Scientist: The target is RidA, a bacterial enamine deaminase. Which site does our 63-residue minibinder cover?

Colleague: A largely helical face with neighboring loops. These structures are computed, so every binding effect is a prediction rather than a measurement.

Scientist: The target sequence is MNEAELNAGLCATPQYRYADRLGDRLFVAGQVPLDSHGHLVGPQDPGAQALQCLRNLEQLLAVHEFQVKDIRQLVVYVIGDQASLSAAWSAVAGWFGGQVPPATLLGVAGLGYVGQLVEIDATVIKA

The starting binder is SRRREYIYIDEDGNVRIYYFEEYVEDGKIYEALVVVVYERDPETGELSLASVTKYPPYPRNNR

The two are predicted to dock like this:
């Protein structure tokens, strides 16, 4: 974790690089719904968790001098039933104002943190 | 695109409203997720406020 990422309110990732910039491309770790203190935002609420993941992604992009418009693709992973998928997707669609980049929405059996229901991966490339 | 108020209505008609509260404190801009939940009475169809949760704020535009 570098100082700029910490100052942007991103949670520490002690075992891996949170982002890796190569030219006009930024490789990002899967975004998780933790606040700056490593606490889960939105327990049992896939919509809140999706919004937190996107907030964290936006901060990470800003730290590396990328913008939301540079998000070229998303993968949205959700634990739960169809209602959970719908809640997470509704939040993602709302966050982008109905202009979501190409996206995949998947139901999964588990995610890495206790209570985590949503994770978002992104492909990030400057135009 | 700018983030705005997001509304989710579940199968039972309960309503969740999500928005970010933006404010300035000590010369810094902060942003906090707020979630408002209304529960629908299945007998009357009336909505009533169930909870308001404000999550810890984040600093904004730090680079």
């Amino acid at each position: 974790m570098n100082e700029a990422e910490l100052n942007a309110g991103l949670c520490a990732t002690p075992q891996y690089r949170y982002a890796d910039r190569l030219g006009d491309r930024l490789f990002v770790a899967g975004q998780v719904p933790l606040d700056s203190h490593g606490h889960l935002v939105g327990p049992q609420d896939p919509g809140a968790q999706a919004l937190q993941c996107l907030r964290n992604l936006e901060q990470l992009l800003a730290v590396h001098e990328f913008q939301v418009k540079d998000i070229r693709q998303l993968v949205v992973y959700v634990i739960g039933d169809q209602a959970s998928l719908s809640a997470a997707w509704s939040a993602v669609a709302g966050w982008f104002g109905g202009q979501v980049p190409p996206a995949t929405l998947l139901g999964v059996a588990g995610l890495g943190y206790v209570g985590q229901l949503v994770e978002i991966d992104a492909t990030v490339i400057k135009a | 695109s700018r983030r705005r108020e997001y509304i989710y209505i579940d199968e039972d008609g309960n309503v969740r409203i999500y928005y970010f509260e933006e404010y300035v404190e000590d010369g810094k801009i902060y942003e906090a997720l707020v979630v408002v939940v209304y529960e629908r009475d299945p007998e009357t169809g009336e909505l009533s406020l169930a909870s308001v949760t404000k999550y810890p704020p984040y600093p904004r535009n730090n680079r």

Each mutant builds on the best binder so far, the template. What does N61A do? That loop asparagine only grazes target Gln59.

Colleague: It brings a large predicted gain and becomes the template. Ala61 rests against target Glu58 and Gln59, and its backbone hydrogen-bonds to Gln59. A small side chain probably lets the loop approach the helix. Meanwhile, binder Glu31 trades its salt bridge with target Arg55 for a backbone hydrogen bond.

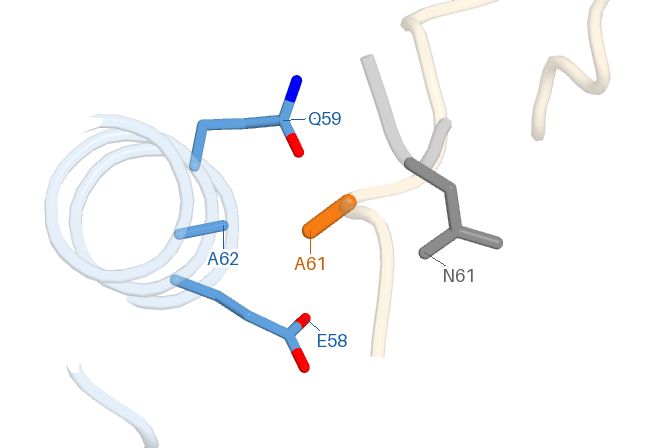
N61A beside target Glu58, Gln59 and Ala62, with the old side chain gray, the new one orange and target residues blue. Here and below, any dashes link polar atoms that lie close in one sampled model; the description keeps to bonds found in a majority of the models.

Scientist: And R16A? That second-strand arginine forms a salt bridge with target Asp45.

Colleague: Computed binding goes down. Alanine makes no lasting contact, and a new one between binder Arg2 and target Trp95 apparently cannot replace the charge pair.

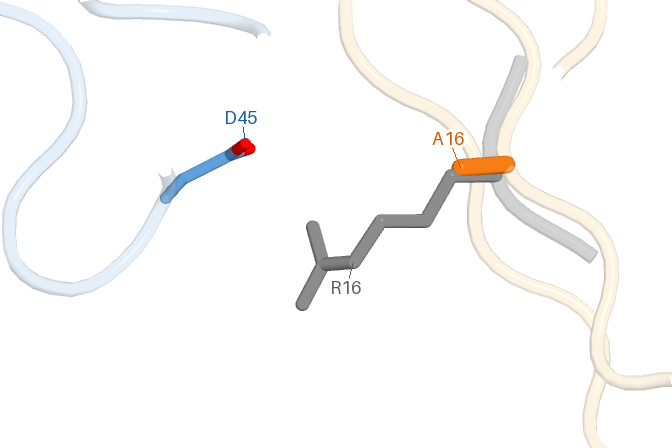
R16A with target Asp45.

Scientist: Y55F changes a loop tyrosine lying against target Val41, Gly42 and Pro43.

Colleague: The predicted loss is large, though phenylalanine touches the same residues. The missing hydroxyl may matter, since the starting design has Tyr55 hydrogen-bonded to the target's Gly42 backbone, but that bond isn't evident in this template.

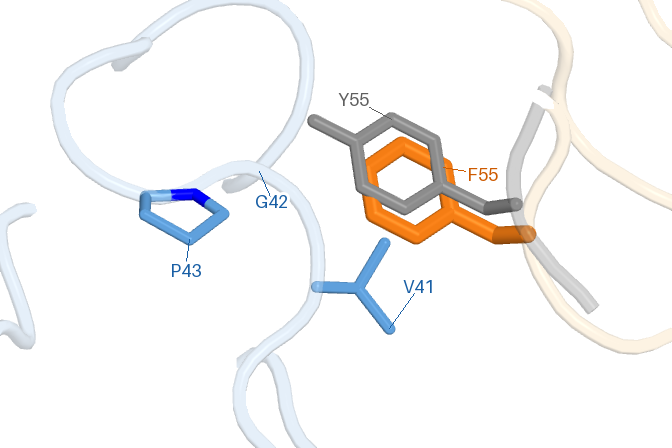
Y55F with target Val41, Gly42 and Pro43.

Scientist: What about Y58W+P59H, in the same loop? Tyr58 touches target Asp35, Arg55 and Gln59 and hydrogen-bonds to Asn56, while Pro59 meets target Gly9.

Colleague: Computed binding goes down sharply. Trp58 contacts target Gly9, Arg55 and Asn56 without that hydrogen bond. His59 bonds to target Gln59 through its backbone, but binder Ala61 loses its packing. Either substitution could be displacing the loop.

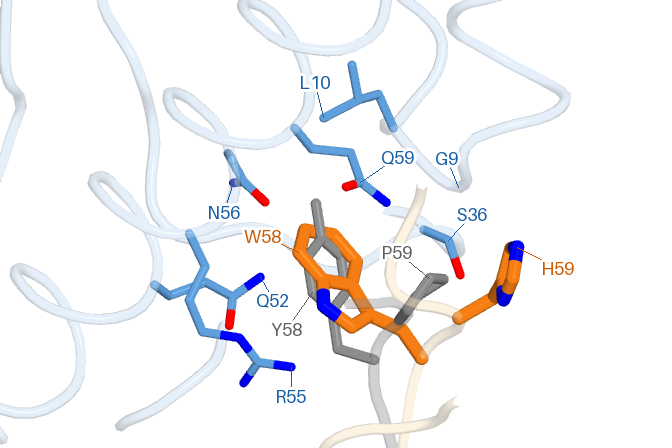
Y58W+P59H with target Gly9, Arg55, Asn56 and Gln59.

Scientist: Next is E31L+N62G. Third-strand Glu31 has that backbone bond to target Arg55, and Asn62, near the binder's end, brushes target Ala62.

Colleague: A large predicted loss, with no reliable placement of the binder. Leucine removes a charge near the arginine and glycine may loosen the tail, but their effects can't be separated.

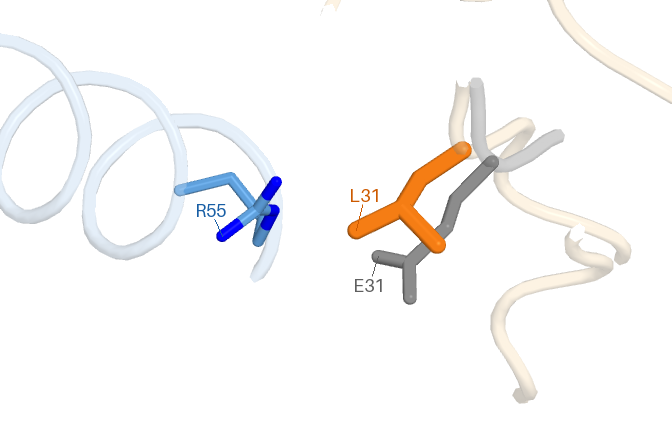
E31L with target Arg55.

Scientist: F20Y adds a hydroxyl to a second-strand ring touching target Arg55 and Trp95.

Colleague: Computed binding goes down a long way. Tyr20 keeps the Arg55 contact but loses Trp95, and binder Tyr58 leaves target Asp35, although the Glu31 salt bridge returns. The hydroxyl probably fits poorly in this nonpolar spot.

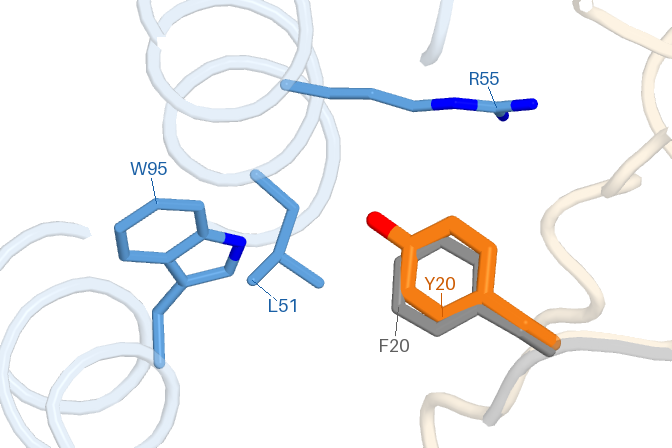
F20Y with target Leu51, Arg55 and Trp95.

Scientist: How does Y18F+P59M fare? Second-strand Tyr18 hydrogen-bonds to target Asp45 and lies over Gly47, Ala48 and Leu51. Pro59 touches target Gly9.

Colleague: The pair gives a heavy predicted loss, and the binding geometry becomes uncertain. Phenylalanine cannot make the Asp45 bond, and methionine lacks proline's rigidity. Either might be responsible.

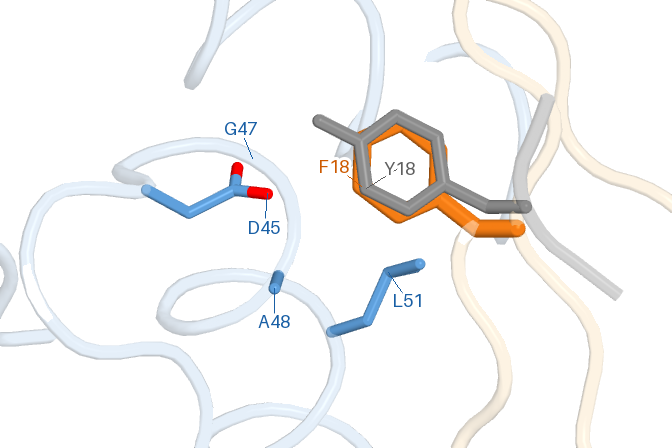
Y18F with target Asp45, Gly47, Ala48 and Leu51.

Scientist: Y8L replaces a first-strand tyrosine covering target Ser86, Ala87 and Ser90.

Colleague: Computed binding goes down steeply, leaving no dependable arrangement. This patch of small side chains may need a broad, flat ring, which leucine cannot supply.

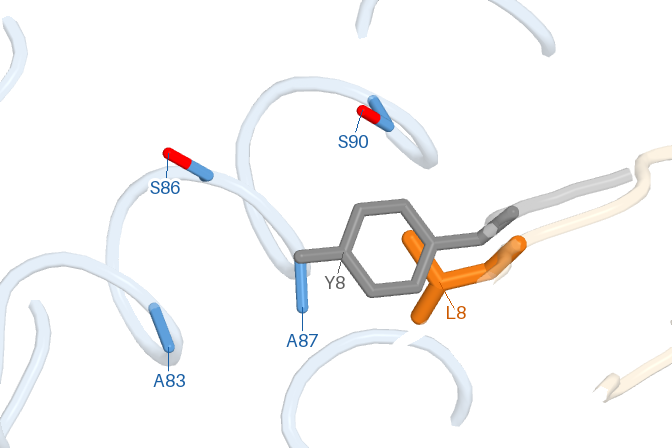
Y8L with target Ala83, Ser86, Ala87 and Ser90.

Scientist: R4N+N62V alters both ends, where Arg4 skims target Trp95 and Asn62 skims target Ala62.

Colleague: There is a large predicted loss. Neither new residue holds a contact, binder Glu31 loses its bond to target Arg55, and binder Tyr58 leaves target Asp35. Such marginal original contacts don't readily explain an effect this big.

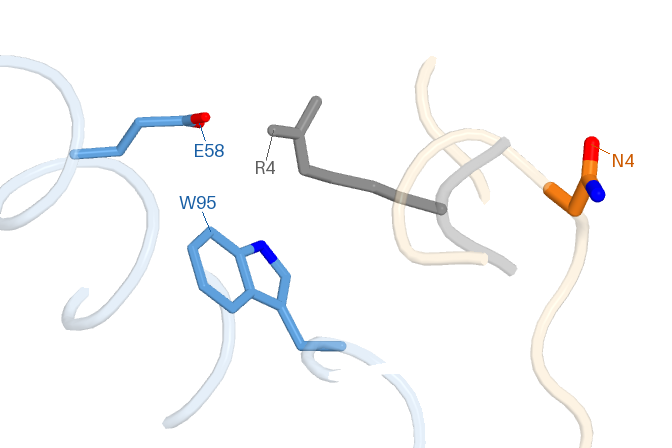
R4N with target Glu58 and Trp95.

Scientist: Then R16Q+P56N? Arg16 pairs with target Asp45, and loop residue Pro56 just reaches target Asp35.

Colleague: Computed binding goes down greatly, and the binder's position is unclear. Neutral glutamine cannot form the salt bridge. Since alanine there costs less, removing the proline may add harm, though neither substitution is tested alone.

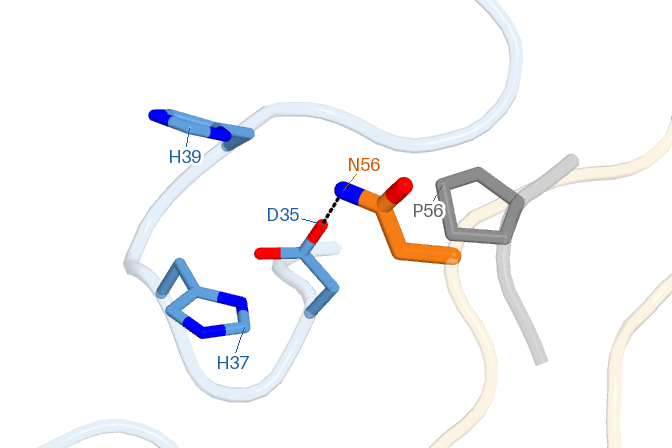
P56N with target Asp35, His37 and His39.

Scientist: E31L+Y58F changes the glutamate bonded to target Arg55 and the tyrosine bonded to target Asn56.

Colleague: The result is a large predicted loss with no trustworthy complex. Both substitutions strip polar groups from a polar region. Both mutants carrying E31L lose ground, but neither isolates it.

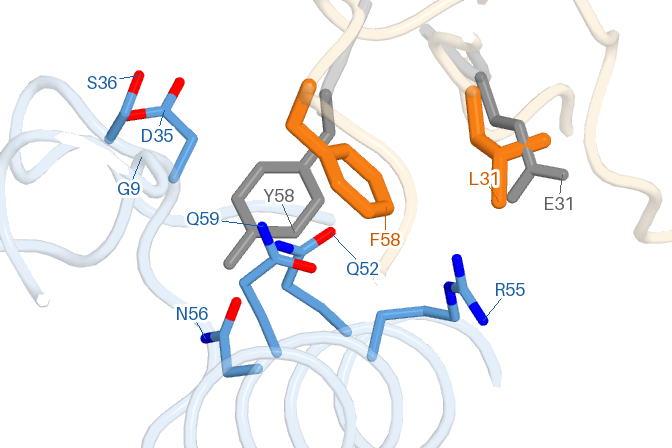
Y58F+E31L with target Asp35, Arg55, Asn56 and Gln59.

Scientist: And R16A+A61K? Arg16 pairs with target Asp45, while Ala61 sits against target Glu58 and Gln59.

Colleague: Computed binding goes down much further than with R16A alone, and the placement is doubtful. That points to an added cost from lysine, perhaps because it crowds the helix despite the nearby glutamate.

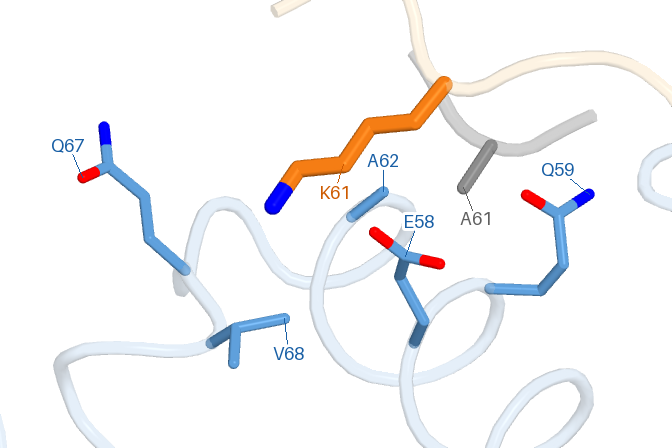
A61K with target Glu58, Gln59 and Ala62.

Scientist: A32E+L33A is on the third strand. Ala32 hardly reaches target Arg55, and Leu33 contacts target Ala48.

Colleague: The predicted loss is severe, with no convincing docked structure. Shortening the leucine could leave a gap, or the new charge could disturb the binder's fold.

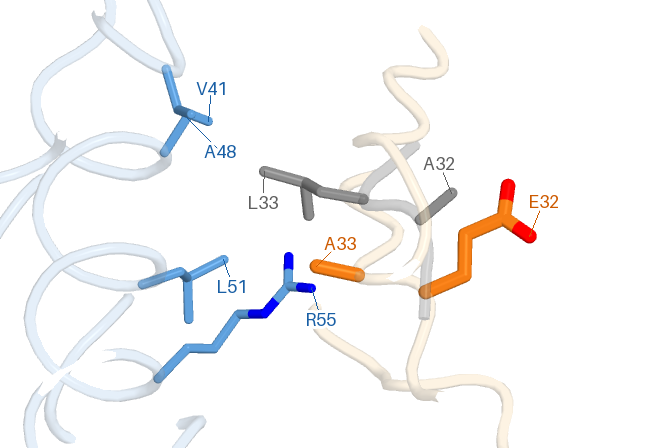
A32E+L33A with target Val41, Ala48, Leu51 and Arg55.

Scientist: What of Y6I+V52I? First-strand Tyr6 touches target Leu51 and Gly94, and fourth-strand Val52 has no persistent target contact.

Colleague: Computed binding goes up, and this becomes the template. Ile6 keeps both contacts, Ile52 stays off the interface, and binder Phe20 now reaches target Leu51. The nonpolar packing may be snugger, though either substitution could account for the gain.

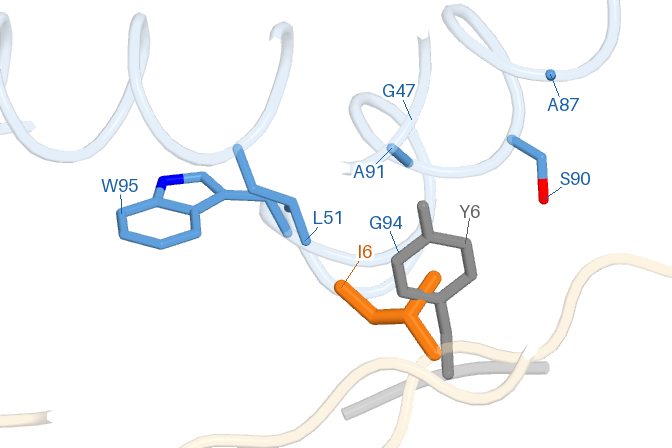
Y6I with target Leu51, Gly94 and Trp95.

Scientist: Now Y8D+P59S. In this template, Tyr8 covers target Ser86, Ala87 and Ser90 and hydrogen-bonds to the Ala83 backbone. Pro59 lightly touches target Ala8, Gly9, Ser36 and Gln59.

Colleague: That gives a large predicted loss. Asp8 touches target Ala87 and hydrogen-bonds to Ser90, but covers less of the helix, and Ser59 makes only faint contacts. Binder Tyr58 gains hydrogen bonds, while Phe20 and Ala61 lose packing. Removing the ring is a plausible cause, as with Y8L, though serine may contribute.

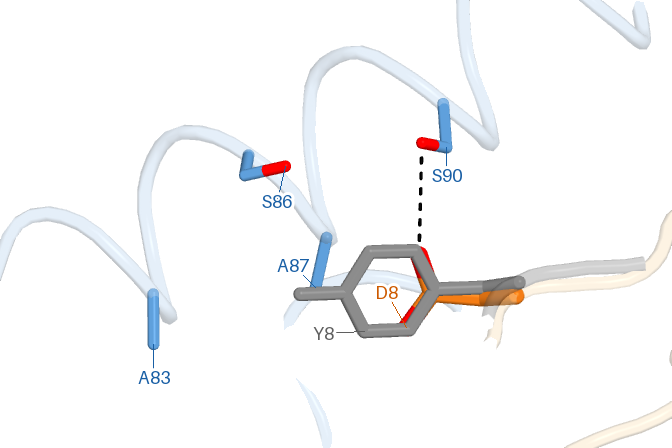
Y8D with target Ala83, Ser86, Ala87 and Ser90.

Scientist: And R3E+Y8W? Arg3, in the opening loop, has no stable target contact, and Tyr8 lies along that same helix.

Colleague: It yields a predicted gain and is carried forward. Trp8 lies on target Ser86 and Ala87 without the Ala83 bond. Glu3 touches target Gly94, and their backbones hydrogen-bond. Binder Ser1 bonds likewise to target Gly97, and binder Arg2 meets target Trp95. The broad ring, the better-seated terminus or both may help.

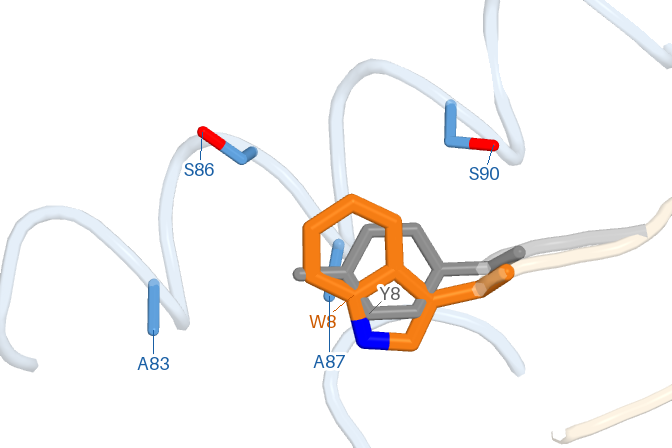
Y8W with target Ala83, Ser86, Ala87 and Ser90.

Scientist: Which design is best overall?

Colleague: That last mutant, which carries R3E+Y6I+Y8W+V52I+N61A. It has a confidently modeled interface and a large predicted gain over the start.

Its sequence is SREREIIWIDEDGNVRIYYFEEYVEDGKIYEALVVVVYERDPETGELSLASITKYPPYPRANR

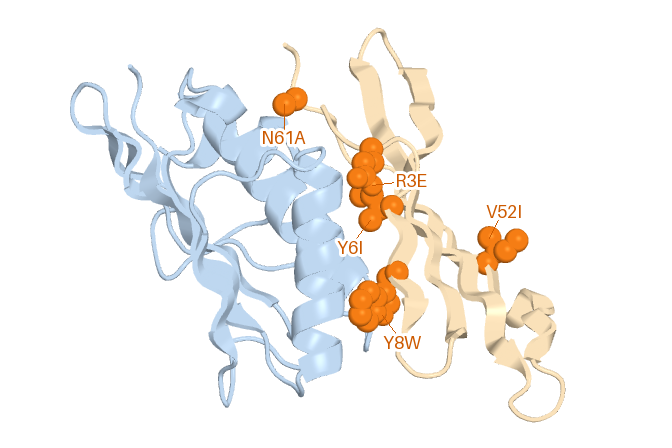
The final complex, with the target pale blue, the binder pale orange and side chains that differ from the start as orange spheres.

Scientist: So what does this target want from a binder?

Colleague: The predictions favor an aromatic ring at binder position 8, over target Ser86 and Ala87, and nonpolar packing from Ile6, Phe20 and Leu33 around target Ala48, Leu51 and Trp95. They favor Arg16 paired with target Asp45, Tyr55 beside target Gly42, and a small residue at 61 against target Glu58 and Gln59.

The best design also keeps Tyr18 bonded to target Asp45, Glu31 to Arg55 and Tyr58 to Asn56, along with its own Pro59, though evidence for these comes only from paired substitutions. The predictions argue against losing the ring at 8, the positive charge at 16 or the hydroxyl at 55, and against adding a hydroxyl at 20 or a long side chain at 61.